# Editing a minibinder against DksA

The target was the RNA polymerase-binding transcription factor DksA, from Pseudomonadota.

Target sequence: MSPLQLEYFRQQLLQWREDLVEESKQTIENLKDEVRDVGDEAERATRETENSLELRTRDRYRKLISKIDSTLKRVDSGDYGYCVDTGEEIGLDRLSARLTAERTLDAQERWEHLQKQMGD

Starting binder sequence: MSKIEKEIKKLKKKIKILFAIEEALYNAFLDMFDDNSSDNEDQTYETIKKKRKLKKFLFKAFFKTIRLLIKTIKELKKLKKKLQ

In silico complex, binder last:
């Protein structure tokens, strides 16, 4: 992968991270406003629903951002664009469709098949 | 059952459905976002463009569903206060 190609994917990942961070800020602010109102006679079930939504939403944003950051580390270390299982090139078409791809399509199919056999 | 109690029941059903939709959208977005083998092997420019478009749609739909959940919970709280 050329330095120019690598910089293209880095910028795509950074833009996606920025979009996700911005959207998460707006959503979390709305959730915080609803949670602050919970103490004024709200029923336990309604309060628990709001708290559960906030915690799940925060966790999902964290996981998505963590996946992008993990991919950016691979860009910085020079491992981006190469299969973690075989070392083969993943290919620009697959990387353009899935910025976070870590495996060739064939390697990903094998890995998923193994997970189904082991995951019960 | 009063009109208010019937509406509360409707909103509780709506919230349950919205949680299921939110989870489905998150999983569909994660499937498009994360690495997986569900794609066909055709990685043409047109297929990549369609996948990028779908990814943007799922991303927006996921957050829109969360905002609708917040709005619906707020409506439920208002109706419960009227019942008191």
């Amino acid at each position: 992968m050329s330095p120019l190609q690598l910089e293209y994917f880095r910028q795509q990942l950074l833009q996606w991270r920025e979009d996700l961070v911005e959207e998460s800020k707006q959503t979390i602010e709305n959730l915080k406003d609803e949670v602050r109102d919970v103490g004024d006679e709200a029923e336990r079930a309604t309060r628990e629903t709001e708290n559960s939504l906030e915690l799940r939403t925060r966790d999902r944003y964290r996981k998505l951002i963590s996946k992008i950051d993990s991919t950016l580390k691979r860009v910085d270390s020079g491992d981006y664009g190469y299969c973690v299982d075989t070392g083969e090139e993943i290919g620009l078409d697959r990387l353009s469709a899935r910025l976070t791809a870590e495996r060739t399509l064939d390697a990903q199919e094998r890995w998923e098949h193994l997970q189904k056999q082991m995951g019960d | 059952m009063s009109k208010i109690e019937k509406e509360i029941k409707k909103l509780k059903k709506k919230i349950k459905i919205l949680f299921a939709i939110e989870e489905a959208l998150y999983n569909a977005f994660l499937d498009m976002f994360d690495d997986n083998s569900s794609d066909n092997e055709d990685q043409t420019y047109e297929t990549i463009k369609k996948k990028r478009k779908l990814k943007k749609f799922l991303f927006k739909a996921f957050f829109k569903t969360i905002r609708l959940l917040i709005k619906t919970i707020k409506e439920l709280k208002k109706l419960k206060k009227k019942l008191q």

All structures and effects on binding described here were computed predictions, not measurements.

## Design 1: p.Phe59Gln

Phe59, in the binder's second helix, rested against target Leu20. The p.Phe59Gln variant's predicted grip on the target was tighter than before. Gln59 formed a hydrogen bond to target Trp16, whose ring NH suggests why an amide suited this spot. Farther along, binder Lys77 gained a salt bridge to target Glu34. This design became the parent, the best so far and the base for further edits.

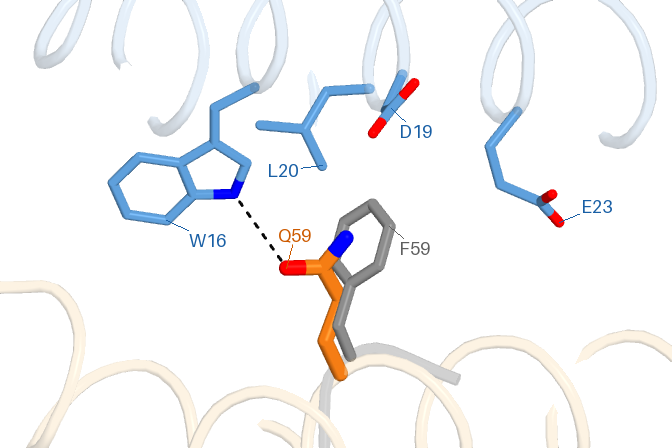
p.Phe59Gln, with the old side chain in gray, the new one in orange, and target Trp16, Asp19, Leu20 and Glu23 in blue. Only one of the repeated predictions is pictured each time, with dashes for its possible hydrogen bonds; the text counts only contacts that most of the models share.

## Design 2: p.Lys55Glu and p.Phe63Glu

In the second helix, Lys55 grazed target Trp16 and Ala97, while Phe63 lay against target Leu20, Glu23 and Tyr61. Together, the edits made predicted binding much weaker. No reliable binding arrangement emerged. Replacing a ring with a carboxylate beside target Glu23 was plausibly costly, though either edit could have been responsible. Like every design that failed to improve on its parent, this one was set aside.

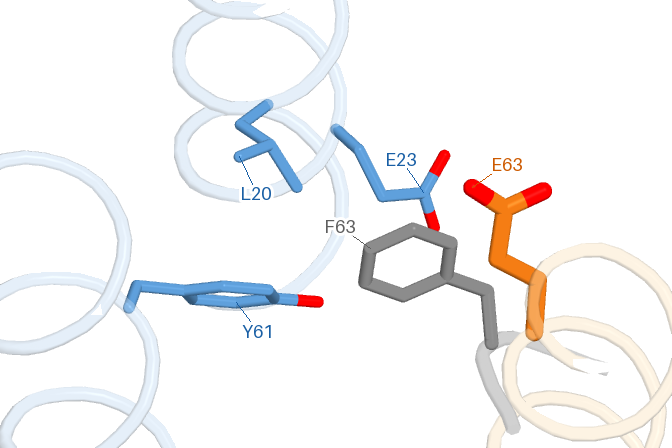
p.Phe63Glu overlaid on the parent's pose, with target Leu20, Glu23 and Tyr61.

## Design 3: p.Ile48Glu

Ile48, in the second helix, sat against target Asp93 and Ser96. Owing to p.Ile48Glu, the modelled complex weakened sharply. The binder could not be placed with confidence. The edit probably sacrificed nonpolar packing while bringing a repelling charge toward target Asp93.

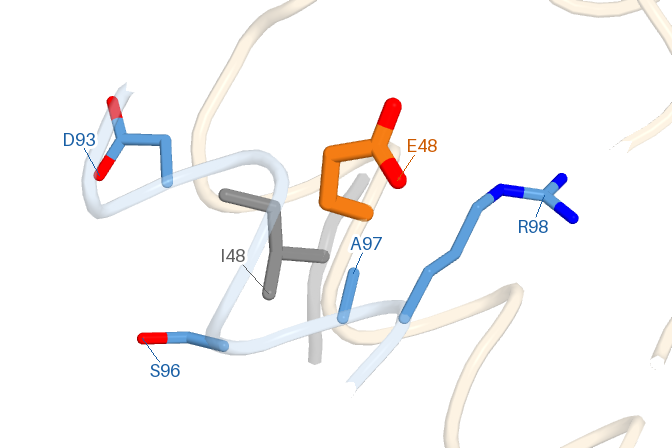
p.Ile48Glu beside target Asp93, Ser96, Ala97 and Arg98.

## Design 4: p.Lys77Phe

Late in the second helix, Lys77 formed salt bridges with target Glu34 and Glu50, hydrogen-bonded to the Glu34 backbone and touched target Thr46. Note that p.Lys77Phe was expected to weaken the complex greatly. The binder's position became uncertain, likely because a neutral ring could not replace a positive charge between acidic side chains.

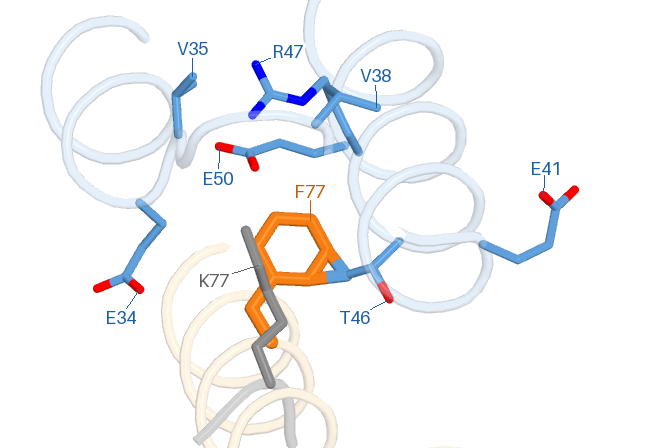
p.Lys77Phe among target residues including Glu34, Thr46 and Glu50.

## Design 5: p.Glu41Asp and p.Phe62Leu

Glu41, in the binder's loop, leaned on target Leu105 and lay near the like charge of target Asp106. Phe62, in the second helix, only brushed target Arg60. Predicted affinity for this variant went down steeply. No dependable pose remained. Both edits made side chains smaller, but the parent's modest contacts did not explain so large a loss.

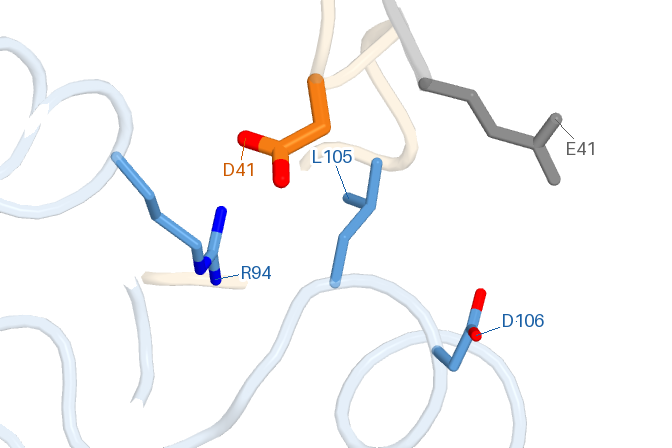
p.Glu41Asp with target Arg94, Leu105 and Asp106.

## Design 6: p.Asp39Pro and p.Gln59Glu

Loop residue Asp39 formed salt bridges with target Arg94 and Arg98, and Gln59 hydrogen-bonded to target Trp16. The variant's computed grip was far looser than before. Its placement was unresolved. Proline removed a charge suited to the arginines and restricted the backbone, while glutamate added a charge near target Asp19 and Glu23. Either could have hurt.

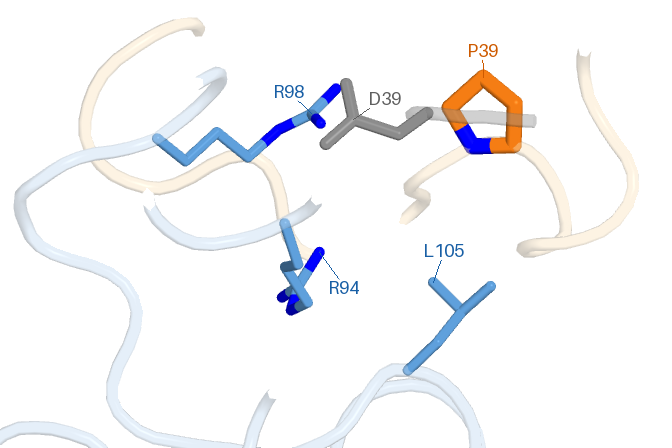
p.Asp39Pro with target Arg94, Arg98 and Leu105.

## Design 7: p.Glu41Pro and p.Ile73Leu

Loop residue Glu41 touched target Leu105, near Asp106, and Ile73 in the second helix rested on target Glu50. These edits made predicted binding much weaker. No credible docking emerged. Proline may have distorted the loop, or leucine's different branching may have fitted poorly. Both substitutions at position 41 had come with a second edit, so its own role stayed unclear.

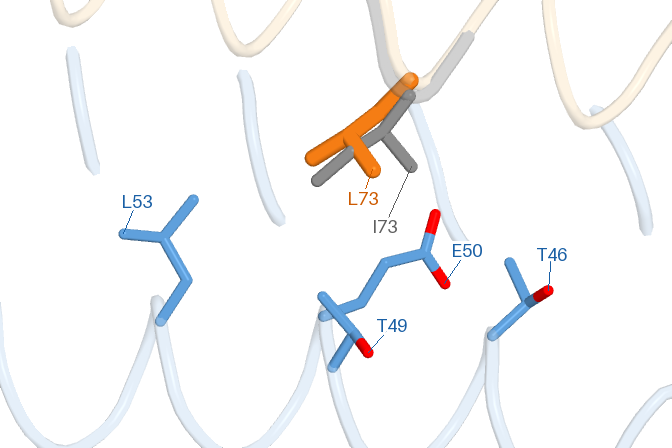
p.Ile73Leu overlaid on the parent's pose, with target Thr46, Thr49, Glu50 and Leu53.

## Design 8: p.Met32Phe and p.Gln43Tyr

Met32, in the first helix, hydrogen-bonded through its backbone to target Arg98. Gln43, in the loop, scarcely reached target Asp93. Owing to these edits, the modelled complex strengthened greatly.

Phe32 packed against target Trp16. Tyr43 lay across target Asp93, Arg94 and Ala97 and hydrogen-bonded to Arg94, while binder Asp31 gained a salt bridge to target Arg98. The rings probably covered surface that the old side chains had left unused, though their separate contributions were unknown. Both edits passed into the new parent.

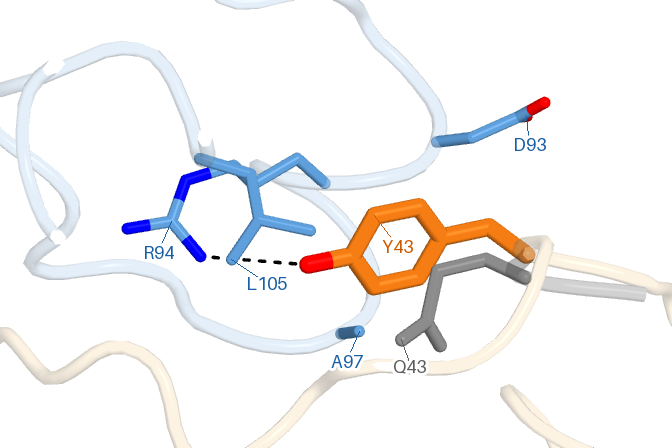
p.Gln43Tyr with target Asp93, Arg94, Ala97 and Leu105.

## Design 9: p.Tyr26Phe and p.Gln59Phe

Tyr26, in the first helix, lay on target Arg60 and Leu64, and Gln59 hydrogen-bonded to target Trp16. This pair was expected to weaken the complex substantially. Phe26 kept the same neighbors. Phe59 touched target Leu20 and Glu23 but gave up the hydrogen bond, and binder Phe29 and Phe33 lost contact with Leu20. Design 1 had also favored glutamine, making position 59 the likelier cause, although the missing hydroxyl at 26 may have mattered too.

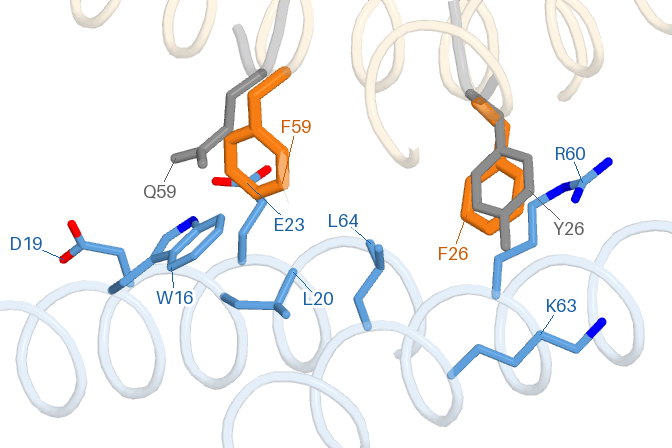
p.Tyr26Phe and p.Gln59Phe with target residues including Trp16, Leu20, Arg60 and Leu64.

## Design 10: p.Phe29Ser and p.Leu76Ile

Phe29, in the first helix, nestled against target Leu20 and Leu64. Leu76, in the second, skimmed target Thr46. Predicted affinity for the variant fell sharply. Ser29 made no lasting contact, Ile76 remained marginal, and binder Lys77 lost its salt bridge to target Glu34. The likeliest explanation was that serine was too small and polar to cover the leucines.

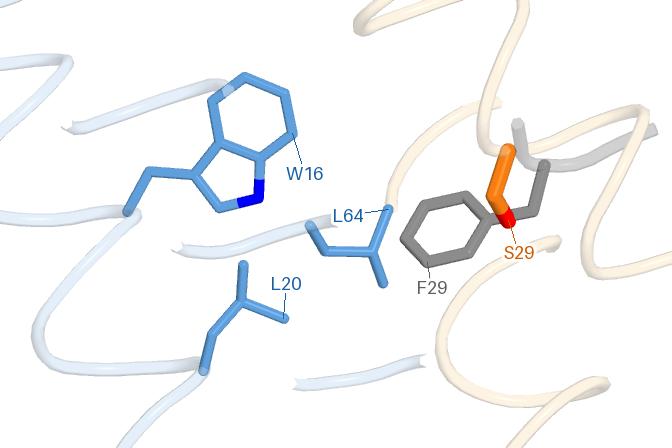
p.Phe29Ser with target Trp16, Leu20 and Leu64.

## Design 11: p.Glu22Lys

Glu22, in the first helix, formed salt bridges with target Arg56 and Arg60. The p.Glu22Lys variant's predicted grip was far looser than before. No trustworthy pose was found. Reversing the charge presumably turned attraction to the arginines into repulsion.

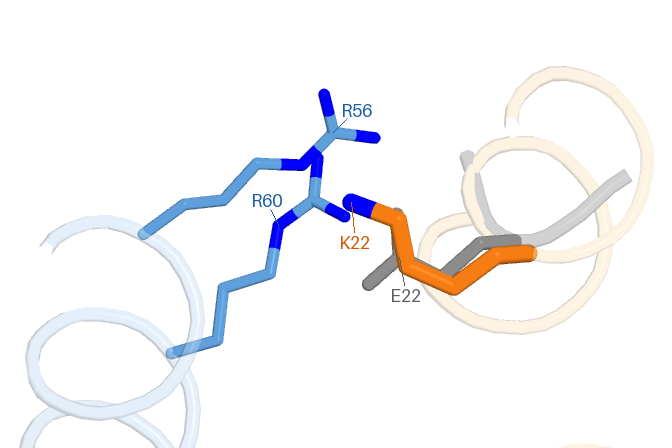
p.Glu22Lys overlaid on the parent's pose, with target Arg56 and Arg60.

## Design 12: p.Ser37Asn and p.Lys81Arg

Loop residue Ser37 fitted against target Gln108 and Glu109 and hydrogen-bonded to target Glu112 through both backbone and side chain. Lys81, near the end of the second helix, was just within reach of target Asp37. The edits made computed binding weaker. Asn37 kept only the backbone bond, Arg81 grazed target Glu43, and binder Asp34 lost its salt bridge to target Lys67. Serine's short hydroxyl side chain may have fitted better than the bulkier amide.

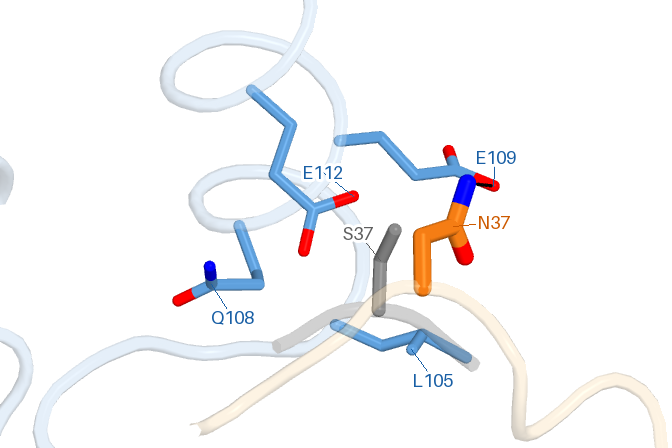
p.Ser37Asn with target Leu105, Gln108, Glu109 and Glu112.

## Design 13: p.Phe32Leu and p.Phe63Lys

Phe32 rested on target Trp16, and Phe63 on target Leu20, Glu23 and Tyr61. With these edits, the modelled complex weakened greatly. The binder adopted a different pose, in which Leu32 had no consistent partner and Lys63 hydrogen-bonded to the backbone of target Asn30. Both charges tried at position 63 had now accompanied large losses, suggesting that its ring mattered, though neither was tested alone.

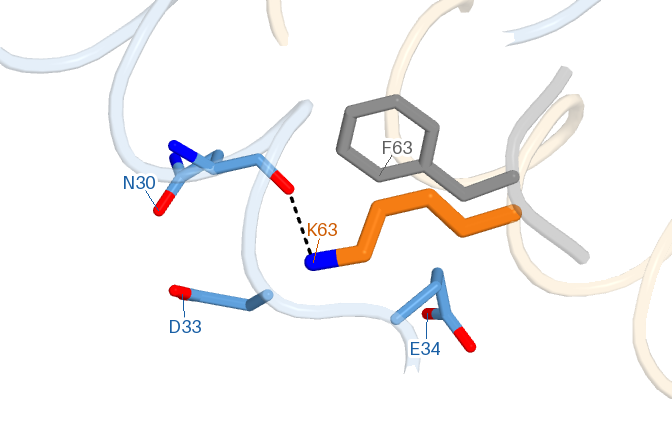
p.Phe63Lys with the parent overlaid on the variant's pose, beside target Asn30, Asp33 and Glu34.

## Design 14: p.Leu30Ala

Leu30, in the first helix, leaned on target Lys67. The p.Leu30Ala edit was expected to leave the complex about as strong as before. Ala30 just reached target Leu64, and binder Glu23 lost a salt bridge to target Arg56. Leucine's contact with a flexible lysine apparently contributed little. The parent was retained.

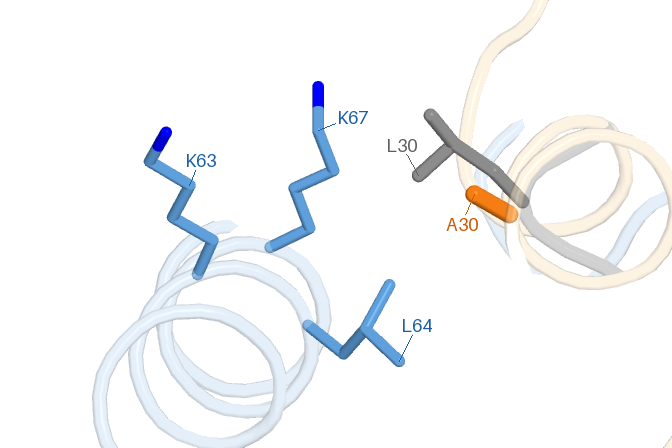
p.Leu30Ala with target Lys63, Leu64 and Lys67.

## Design 15: p.Ser37Gly and p.Lys55Gln

Ser37 touched target Gln108 and Glu109 and hydrogen-bonded to target Glu112, while Lys55 lay against target Trp16. Predicted affinity for this variant went down. Gln55 still reached the tryptophan, but Gly37 retained only the backbone bond to Glu112. Larger and smaller replacements had thus lost the same serine contacts, pointing to the hydroxyl and its fit, although each came with another edit.

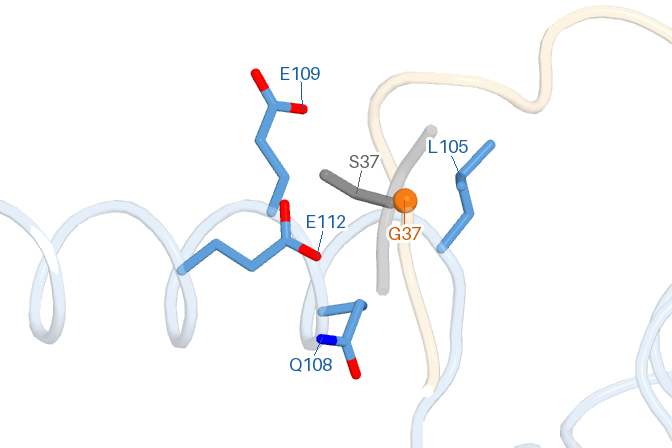
p.Ser37Gly with target Leu105, Gln108, Glu109 and Glu112.

## Design 16: p.Phe29Tyr and p.Arg52Gln

Phe29 covered target Leu20 and Leu64. Arg52, in the second helix, hydrogen-bonded to target Tyr8 and the backbone of target Ser96. The variant's predicted grip was tighter than before.

Tyr29 preserved the leucine packing and added a hydrogen bond to target Trp16. Gln52 kept only the Ser96 bond, and binder Gln59 gained one to target Asp19. Unlike serine, tyrosine supplied a hydroxyl without surrendering the ring, which may explain the gain, though Gln52 could have contributed. Both edits were carried into the new parent.

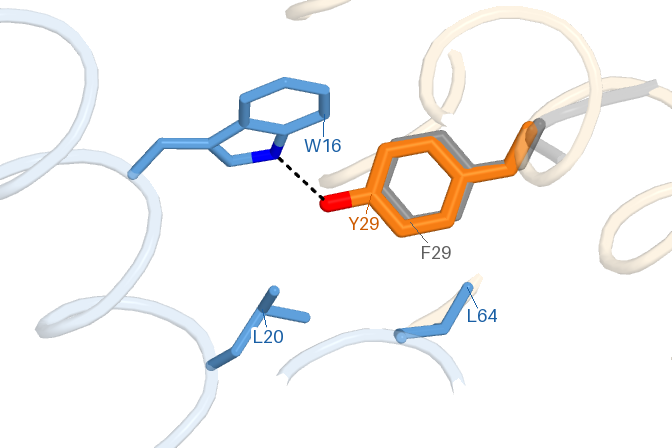
p.Phe29Tyr with target Trp16, Leu20 and Leu64.

## Design 17: p.Leu30Trp and p.Phe33Ala

Leu30 touched target Lys67. Phe33, at the end of the first helix, sat among target Trp16, Leu20, Leu64, Lys67 and Ile68, with its backbone hydrogen-bonded to target Thr100. These edits made predicted binding much weaker. The binder had no well-defined placement. Alanine may have left a cavity, or tryptophan may have crowded the interface.

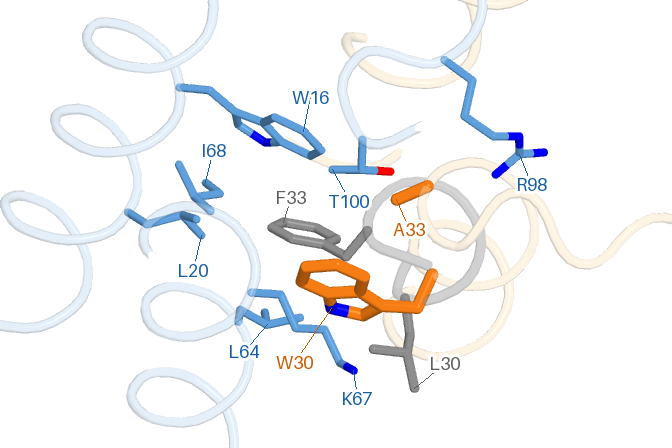
p.Leu30Trp and p.Phe33Ala overlaid on the parent's pose, with target residues including Trp16, Leu64, Lys67 and Ile68.

## Design 18: p.Phe33Ala

Here Phe33, in its largely hydrophobic pocket on the target, was changed alone. Owing to p.Phe33Ala, the modelled complex weakened sharply. Again no reliable pose emerged, probably because a methyl group could not fill the pocket. This edit was therefore enough to account for design 17, leaving the effect of p.Leu30Trp unknown.

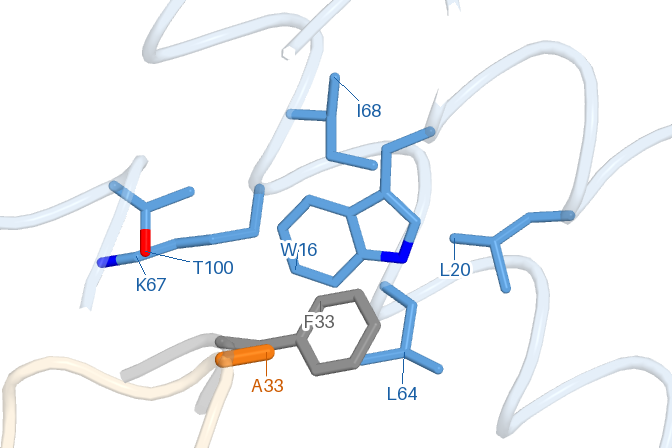
p.Phe33Ala with target Trp16, Leu20, Leu64, Lys67, Ile68 and Thr100.

## Design 19: p.Asp34Ile

Asp34, at the start of the loop, formed a salt bridge with target Lys67 and a backbone hydrogen bond to target Arg98. The edit was expected to weaken the complex greatly. Ile34 kept the backbone bond but lost the salt bridge, and binder Asn36 lost its hydrogen bond to target Arg98. A branched, nonpolar residue likely both removed a useful charge and disturbed the loop.

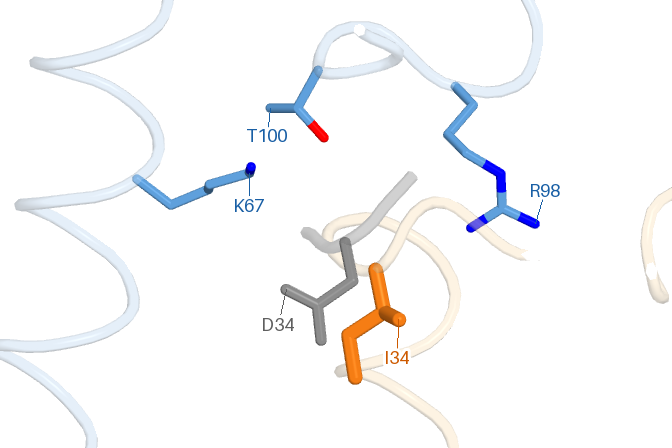
p.Asp34Ile with target Lys67, Arg98 and Thr100.

## The final design

Design 16 was the best overall, carrying p.Phe29Tyr, p.Met32Phe, p.Gln43Tyr, p.Arg52Gln and p.Phe59Gln. It was predicted to bind far better than the starting binder, with a confidently modelled interface.

Final binder sequence: MSKIEKEIKKLKKKIKILFAIEEALYNAYLDFFDDNSSDNEDYTYETIKKKQKLKKFLQKAFFKTIRLLIKTIKELKKLKKKLQ

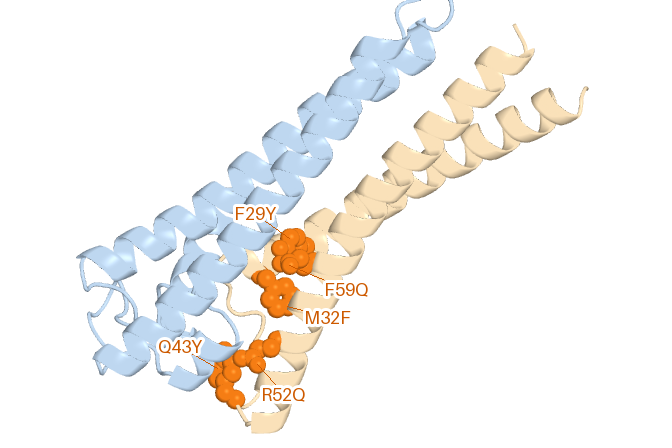
The final complex, with the target in pale blue, the binder in pale orange, and side chains differing from the start as orange spheres.

## What this target wanted from a binder

The predictions favored aromatic packing around target Trp16, Leu20, Tyr61 and Leu64. Binder Phe33 had the clearest support, while paired edits pointed to Tyr29, Phe32 and Phe63. Beside these rings, position 59 favored a neutral, hydrogen-bonding glutamine over phenylalanine. Near target Asp93, the predictions favored nonpolar Ile48 and, less certainly, Tyr43.

They also favored complementary charges: binder Glu22 against target Arg56 and Arg60, binder Asp34 against target Lys67, and binder Lys77 between target Glu34 and Glu50. Paired edits suggested keeping Asp39 near target Arg98 and Ser37 beside target Glu112. Binder position 30 tolerated alanine.

The changes to avoid, by these predictions, were stripping rings from the hydrophobic patch, removing or reversing the matched charges, and placing an acid beside target Asp93. Prolines in the binder's loop were also suspect, though neither was tested alone.